# Fitting a minibinder to a STAS/SEC14 domain

An oily protein surface poses an awkward chemical problem. Many side chains can shield it from water, but a binder has to deliver them in a complementary shape while keeping its own fold. The site considered here, on a bacterial STAS/SEC14 domain-containing protein, is lined mostly with aliphatic and aromatic residues, with a few polar groups among them.

Target sequence: MLTVKRIGENRLDIALQGKLDAMQMRTALDELVMQSAGIEHGLMLYDIVSFHLPSLSAIGVELSRLPAMLKLVKQFDRVAVLTDKQWIKTVSELEGALFPGLTIKAFERHQQDQAEAWLVG

Starting minibinder, 64 residues: SFYFLPFLLLYVFLMKKNPKLGKEFMKEFLSIYEEDTDDDGSEKRMFKRLFALPAKYIKKYKNQ

All structures and binding effects described here are computed, not measured. Each mutant is made from the best design so far, called the template, and compared with it.

## The contact faces of helices 1 and 3

Is F47Y, in binder helix 3, a predicted gain, a loss or neutral for binding?

Result: A loss. Binder Phe47 rests against the target's Phe51, Leu53 and Trp87, while the tyrosine mutant cannot be placed reliably. The added hydroxyl may be hard to accommodate among these nonpolar neighbours.

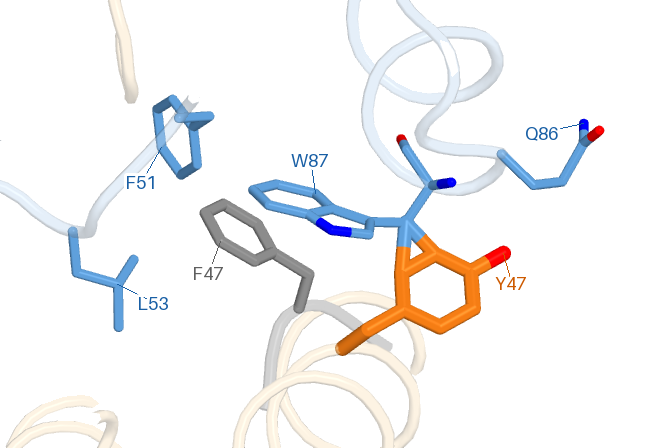
F47Y beside target Phe51, Leu53, Gln86 and Trp87, with the old side chain in gray, the new one in orange and target residues in blue. In every panel, a dashed line is a polar contact in that particular model; the text goes by what most predictions agree on, which may be fewer bonds.

Are L9G in helix 1 and K44R in helix 3 together expected to harm or help the complex?

Result: They harm it. In the template, binder Leu9 meets target Leu66, Leu70 and Phe99, and binder Lys44 lies against target Trp87. The mutant has no dependable bound structure. Glycine removes a hydrophobic side chain and tends to loosen helices, making it the likelier cause, but neither edit is tested alone.

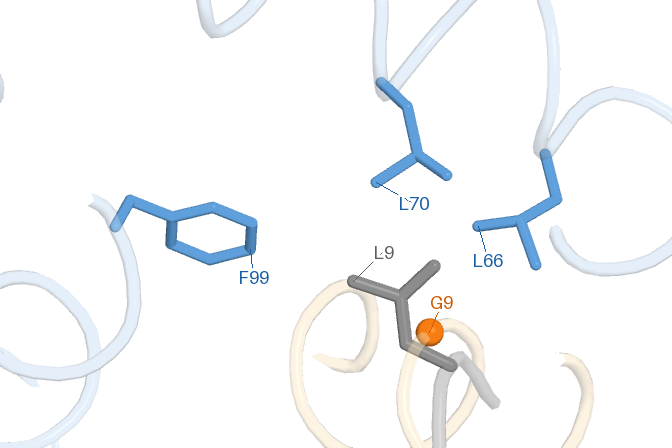
L9G with target Leu66, Leu70 and Phe99.

If P6Y in helix 1 were the only difference from the template, would predicted binding stay the same?

Result: No, it would decrease. Binder Pro6 sits against target Glu95, Leu98 and Phe99. With tyrosine the binder's placement becomes uncertain, perhaps because the large ring needs more room than this spot offers.

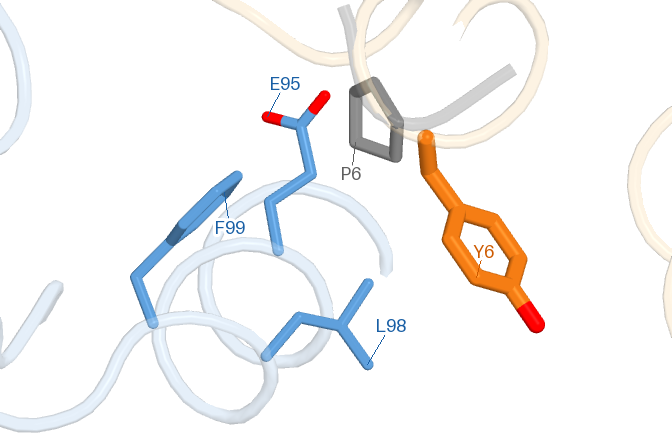
P6Y with target Glu95, Leu98 and Phe99.

Put plainly, does P54M in the binder's helix 3 help or harm modelled binding?

Result: It helps greatly, and this mutant becomes the template. Binder Pro54 has no consistent contact with the target, and Met54 only grazes target Leu98. Elsewhere, binder Leu8 gains target Ile59, binder Glu43 gains target Leu53, and binder Phe47 trades target Leu53 for Val91. Proline lacks the backbone NH that a helix uses for hydrogen bonding, so replacing it plausibly lets helix 3 settle into a better shape.

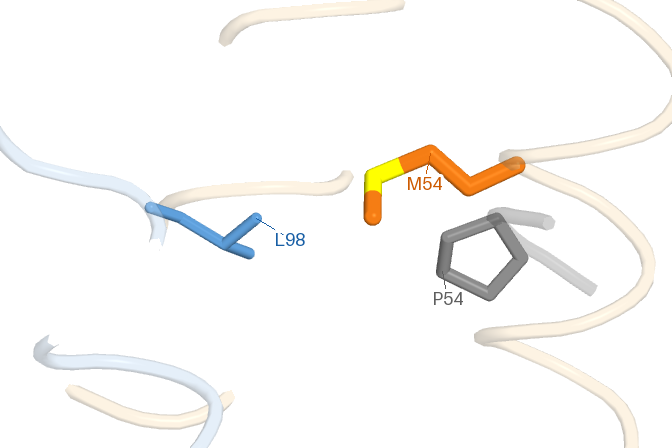
The binder's P54M edit with target Leu98.

## The N-terminal tip and the region around helix 2

How should S1Y, at the tip of the binder's opening loop, be labelled for predicted binding: gain, loss or neutral?

Result: Loss, and a large one. Binder Ser1 only brushes target Met25, Tyr46 and Glu62. Tyrosine reaches target Leu16, Leu20, Met25, Phe51 and Pro54 and hydrogen bonds to the backbone of target His52, while binder Leu5 gains target Met69. These richer contacts do not explain the loss.

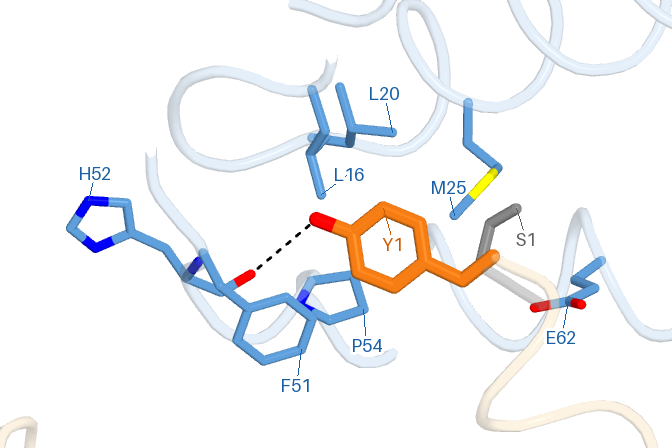
S1Y with target Leu16, Leu20, Met25, Phe51, His52, Pro54 and Glu62.

Is Y33M, in helix 2, harmful or helpful to the modelled complex?

Result: Very harmful. Binder Tyr33 lies against target Leu53, Leu56 and Ile59 and hydrogen bonds to the backbone of target Pro54. The methionine mutant finds no convincing bound position. Methionine is hydrophobic but has neither a rigid ring nor a hydroxyl, and either absence could matter.

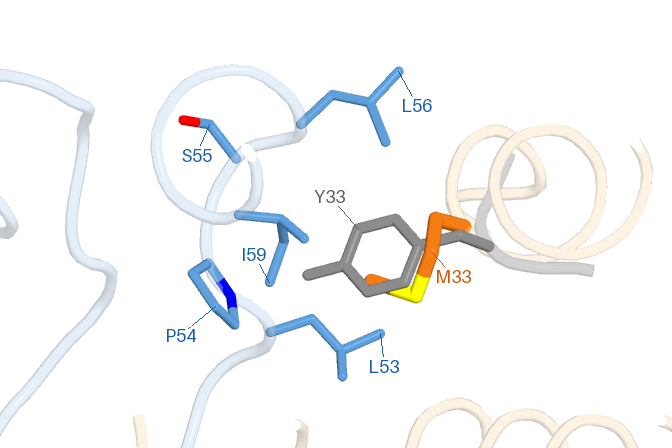
Y33M with target Leu53, Pro54, Ser55, Leu56 and Ile59.

With D36A, in the loop after helix 2, as the only edit, would computed binding be unchanged?

Result: No, it would increase, and the edit joins the template. Binder Asp36 makes no lasting target contact, whereas alanine lightly touches target Leu53. Binder Tyr33 now also packs against target Pro54, and binder Asp38 gains a hydrogen bond to target His52. Removing a charge near an oily patch may let the loop sit closer.

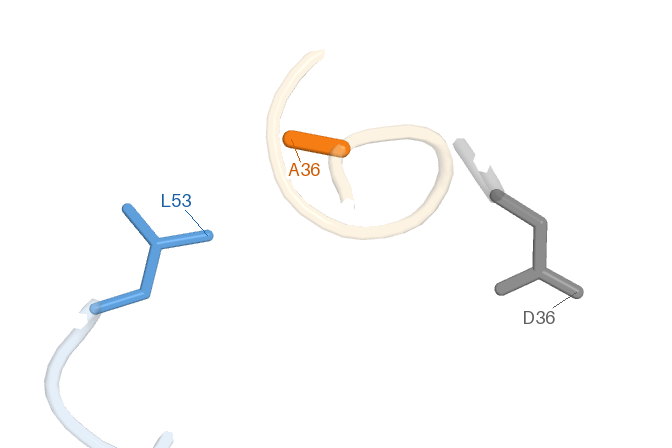
D36A with target Leu53, the old binder overlaid on the new pose.

Does E34D, in helix 2, help or harm predicted binding?

Result: Neither, really, so the template stands. Binder Glu34 leans on target Leu56, and the shorter aspartate keeps the charge but loses that contact. It appears to contribute little.

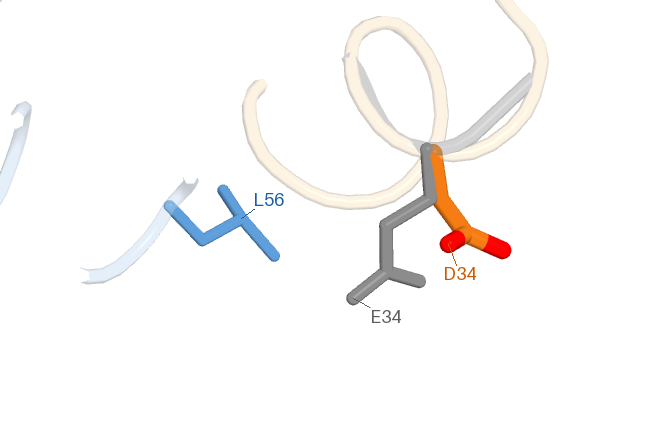
E34D with target Leu56.

## Side chains along helices 1 and 3

Do L9I in helix 1 and E43L in helix 3 add up to a gain, a loss or no change in expected binding?

Result: A gain, and both edits enter the template. Binder Ile9 keeps leucine's partners, target Leu66, Leu70 and Phe99. Binder Leu43 likewise keeps glutamate's, target Phe51, Leu53 and Trp87, while binder Leu5 loses target Phe99. Replacing a carboxylate with hydrocarbon in a nonpolar setting is an appealing explanation, but the credit belongs to the pair.

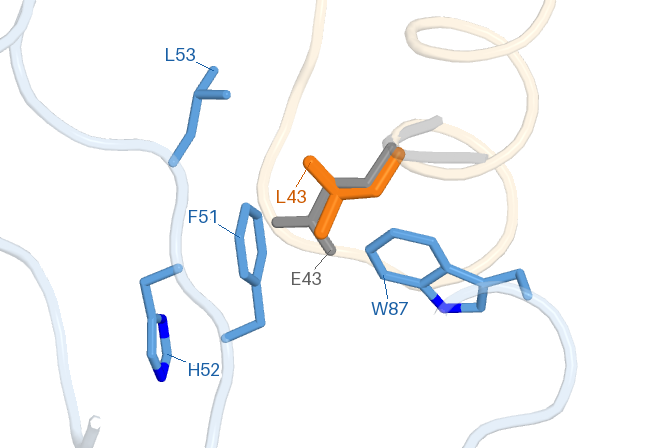
E43L with target Phe51, His52, Leu53 and Trp87.

Is L5Q, in helix 1, predicted to be harmful or helpful to the complex?

Result: Neither; it is roughly neutral and is not kept. Binder Leu5 contacts target Glu62 and Met69. Glutamine skims those residues along with target Leu66, Val73, Glu95 and Phe99, suggesting that this position has room for a polar group.

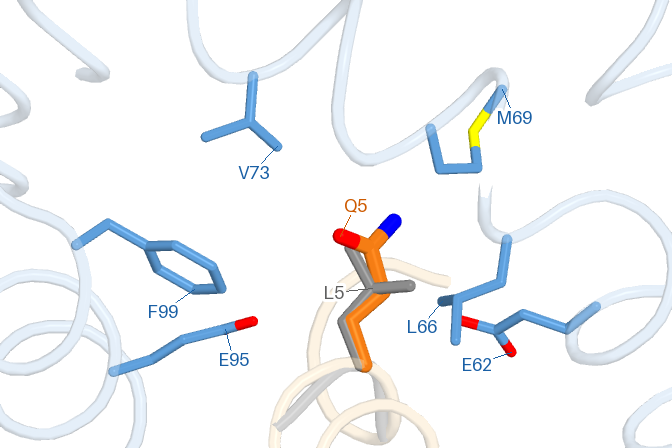
L5Q with target Glu62, Leu66, Met69, Val73, Glu95 and Phe99.

If the binder differed from the template only by F51L in helix 3, would modelled binding hold steady?

Result: Yes, it would stay about the same, and the template is retained. Binder Phe51 covers target Val91 and Leu94, while leucine keeps only Leu94. An aromatic ring seems optional here.

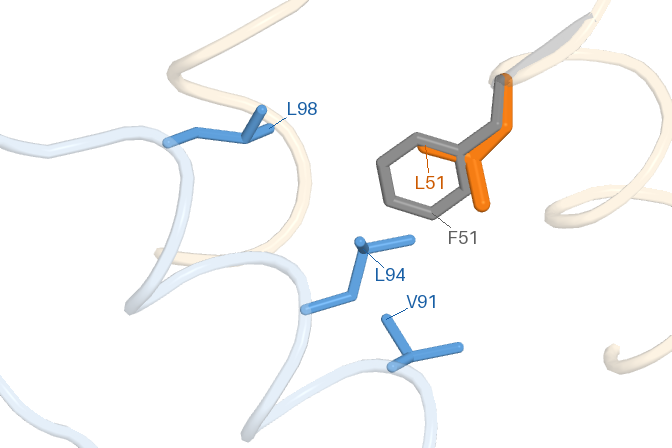
The binder's F51L edit with target Val91, Leu94 and Leu98.

Plainly, does F51Y at the same binder position help or harm computed binding?

Result: Neither, so phenylalanine stays. Tyrosine holds on to target Leu94 and exchanges target Val91 for Leu98. The substitution that is costly at binder position 47 is tolerated here, possibly because this ring has more freedom to shift.

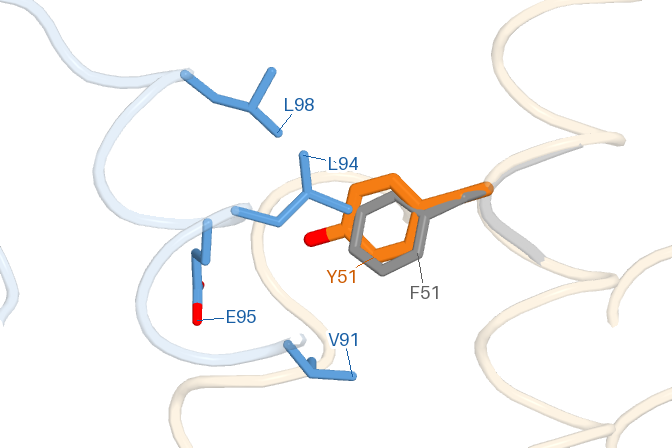
The binder's F51Y edit with target Val91, Leu94, Glu95 and Leu98.

## The opening loop and the start of helix 1

Does F2I, in the opening loop, count as a gain, a loss or neutral for predicted binding?

Result: Neutral, and it is not carried forward. Binder Phe2 reaches target Leu32, Met44, Tyr46 and Leu72, of which isoleucine retains only Tyr46. The backbone of binder Ser1 gains a hydrogen bond to target Glu62, which may offset some of the lost packing.

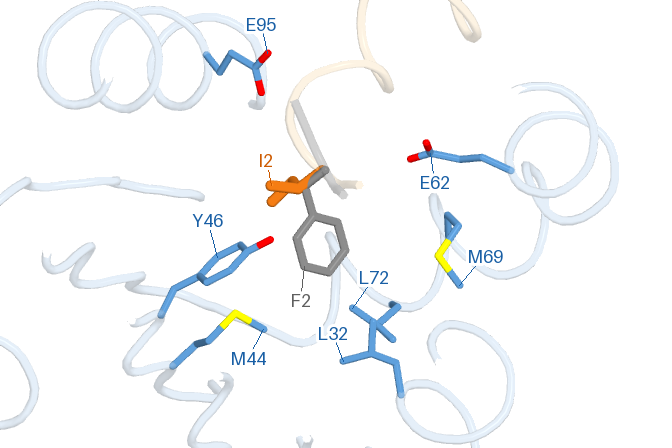
F2I with target Leu32, Met44, Tyr46, Glu62, Met69, Leu72 and Glu95.

Are P6I and L8Y, both in helix 1, harmful or helpful to the computed complex?

Result: Neither, and the template is unchanged. Of proline's partners, binder Ile6 keeps only target Leu98. Binder Tyr8 preserves leucine's contacts with target Ile59, Glu62, Leu63 and Leu66 and adds a hydrogen bond to Glu62. The backbone of binder Phe2 also bonds to that glutamate, binder Tyr3 gains target Glu95, and binder Phe4 loses target Pro54. The edits may each be mild, or they may cancel.

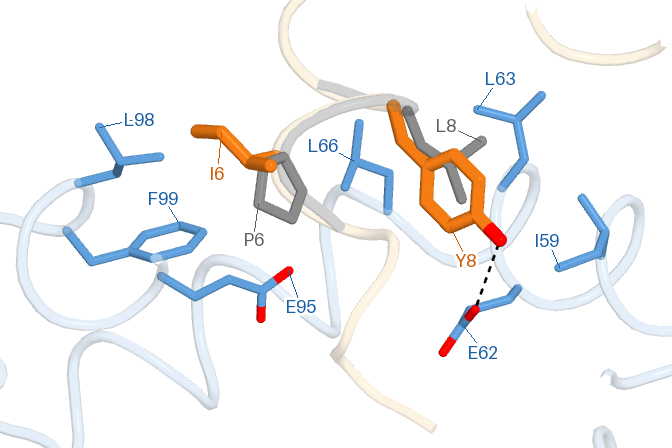
L8Y and P6I with target Ile59, Glu62, Leu63, Leu66, Glu95, Leu98 and Phe99.

Would L5Y alone, in helix 1, leave expected binding where it is?

Result: Yes, roughly, so leucine stays. Tyrosine retains target Glu62 and Met69, adds target Leu66 and hydrogen bonds to the Glu62 backbone, while binder Leu8 loses its contact with Leu66. As with glutamine, binder position 5 looks permissive.

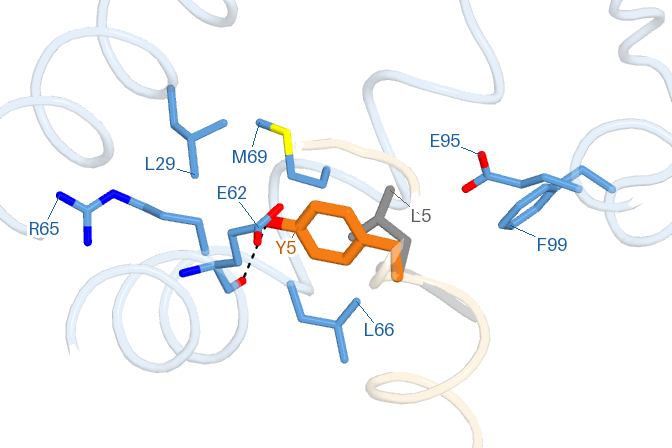
L5Y with target Leu29, Glu62, Arg65, Leu66, Met69, Glu95 and Phe99.

Do Y3F in the opening loop and P6I in helix 1 together help or harm predicted binding?

Result: Neither, really, and the pair is not kept. Binder Phe3 loses tyrosine's hydrogen bond to target Ser92 but still packs against target Ile48, Phe51, Val91 and Ser92, and adds Ile88. Binder Ile6 keeps target Leu98 and Phe99 but drops Glu95. Meanwhile binder Leu5 regains target Phe99, and binder Phe51 picks up target Glu95. The hydroxyl seems dispensable, at least in this combination.

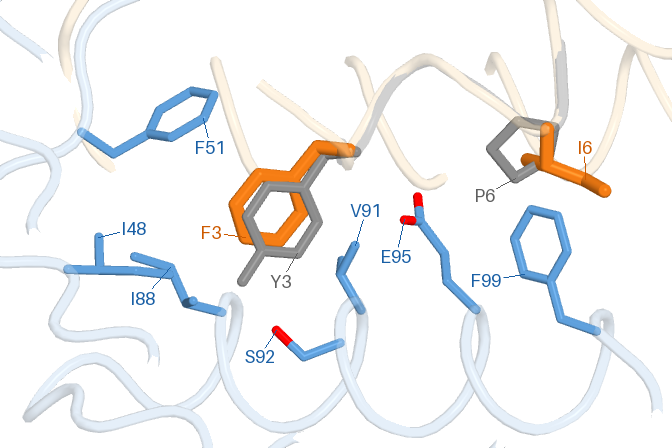
Y3F and P6I with target Ile48, Phe51, Ile88, Val91, Ser92, Glu95 and Phe99.

## The interface as a whole

The best design carries L9I, D36A, E43L and P54M. It is predicted to bind far better than the start, with a confidently modelled interface.

Its sequence: SFYFLPFLILYVFLMKKNPKLGKEFMKEFLSIYEEATDDDGSLKRMFKRLFALMAKYIKKYKNQ

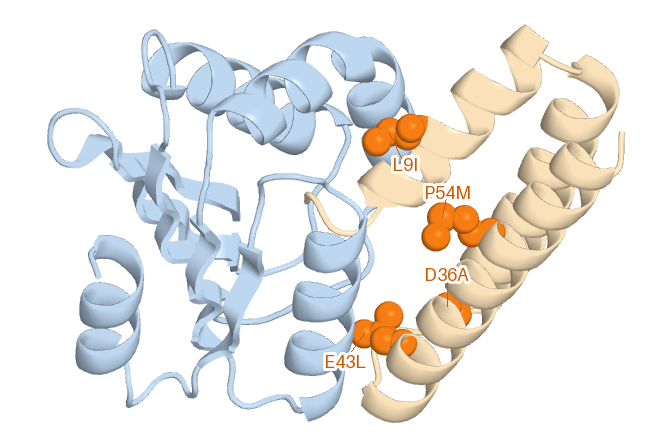
The final complex, with the target in pale blue, the binder in pale orange and side chains that differ from the start as orange spheres.

The predictions favor a broad hydrophobic face. Binder Phe2 and Tyr3 reach the target's strands, while binder Phe4, Leu8, Ile9 and Val12 cover its helical surface from Ile59 to Leu70. The clearest preferences are for tyrosine at binder position 33, combining packing with a hydrogen bond to the target backbone, and for phenylalanine over tyrosine at 47, beside target Phe51 and Trp87. Aliphatic side chains at binder positions 9 and 43 are favored as a pair.

Residues that hardly meet the target matter too: the models prefer methionine to proline at binder position 54, and alanine to aspartate at 36. Binder positions 2, 5, 34 and 51 accept the alternatives tried without improving. The predictions argue against tyrosine at binder positions 1, 6 and 47, methionine at 33, and glycine at 9 combined with arginine at 44.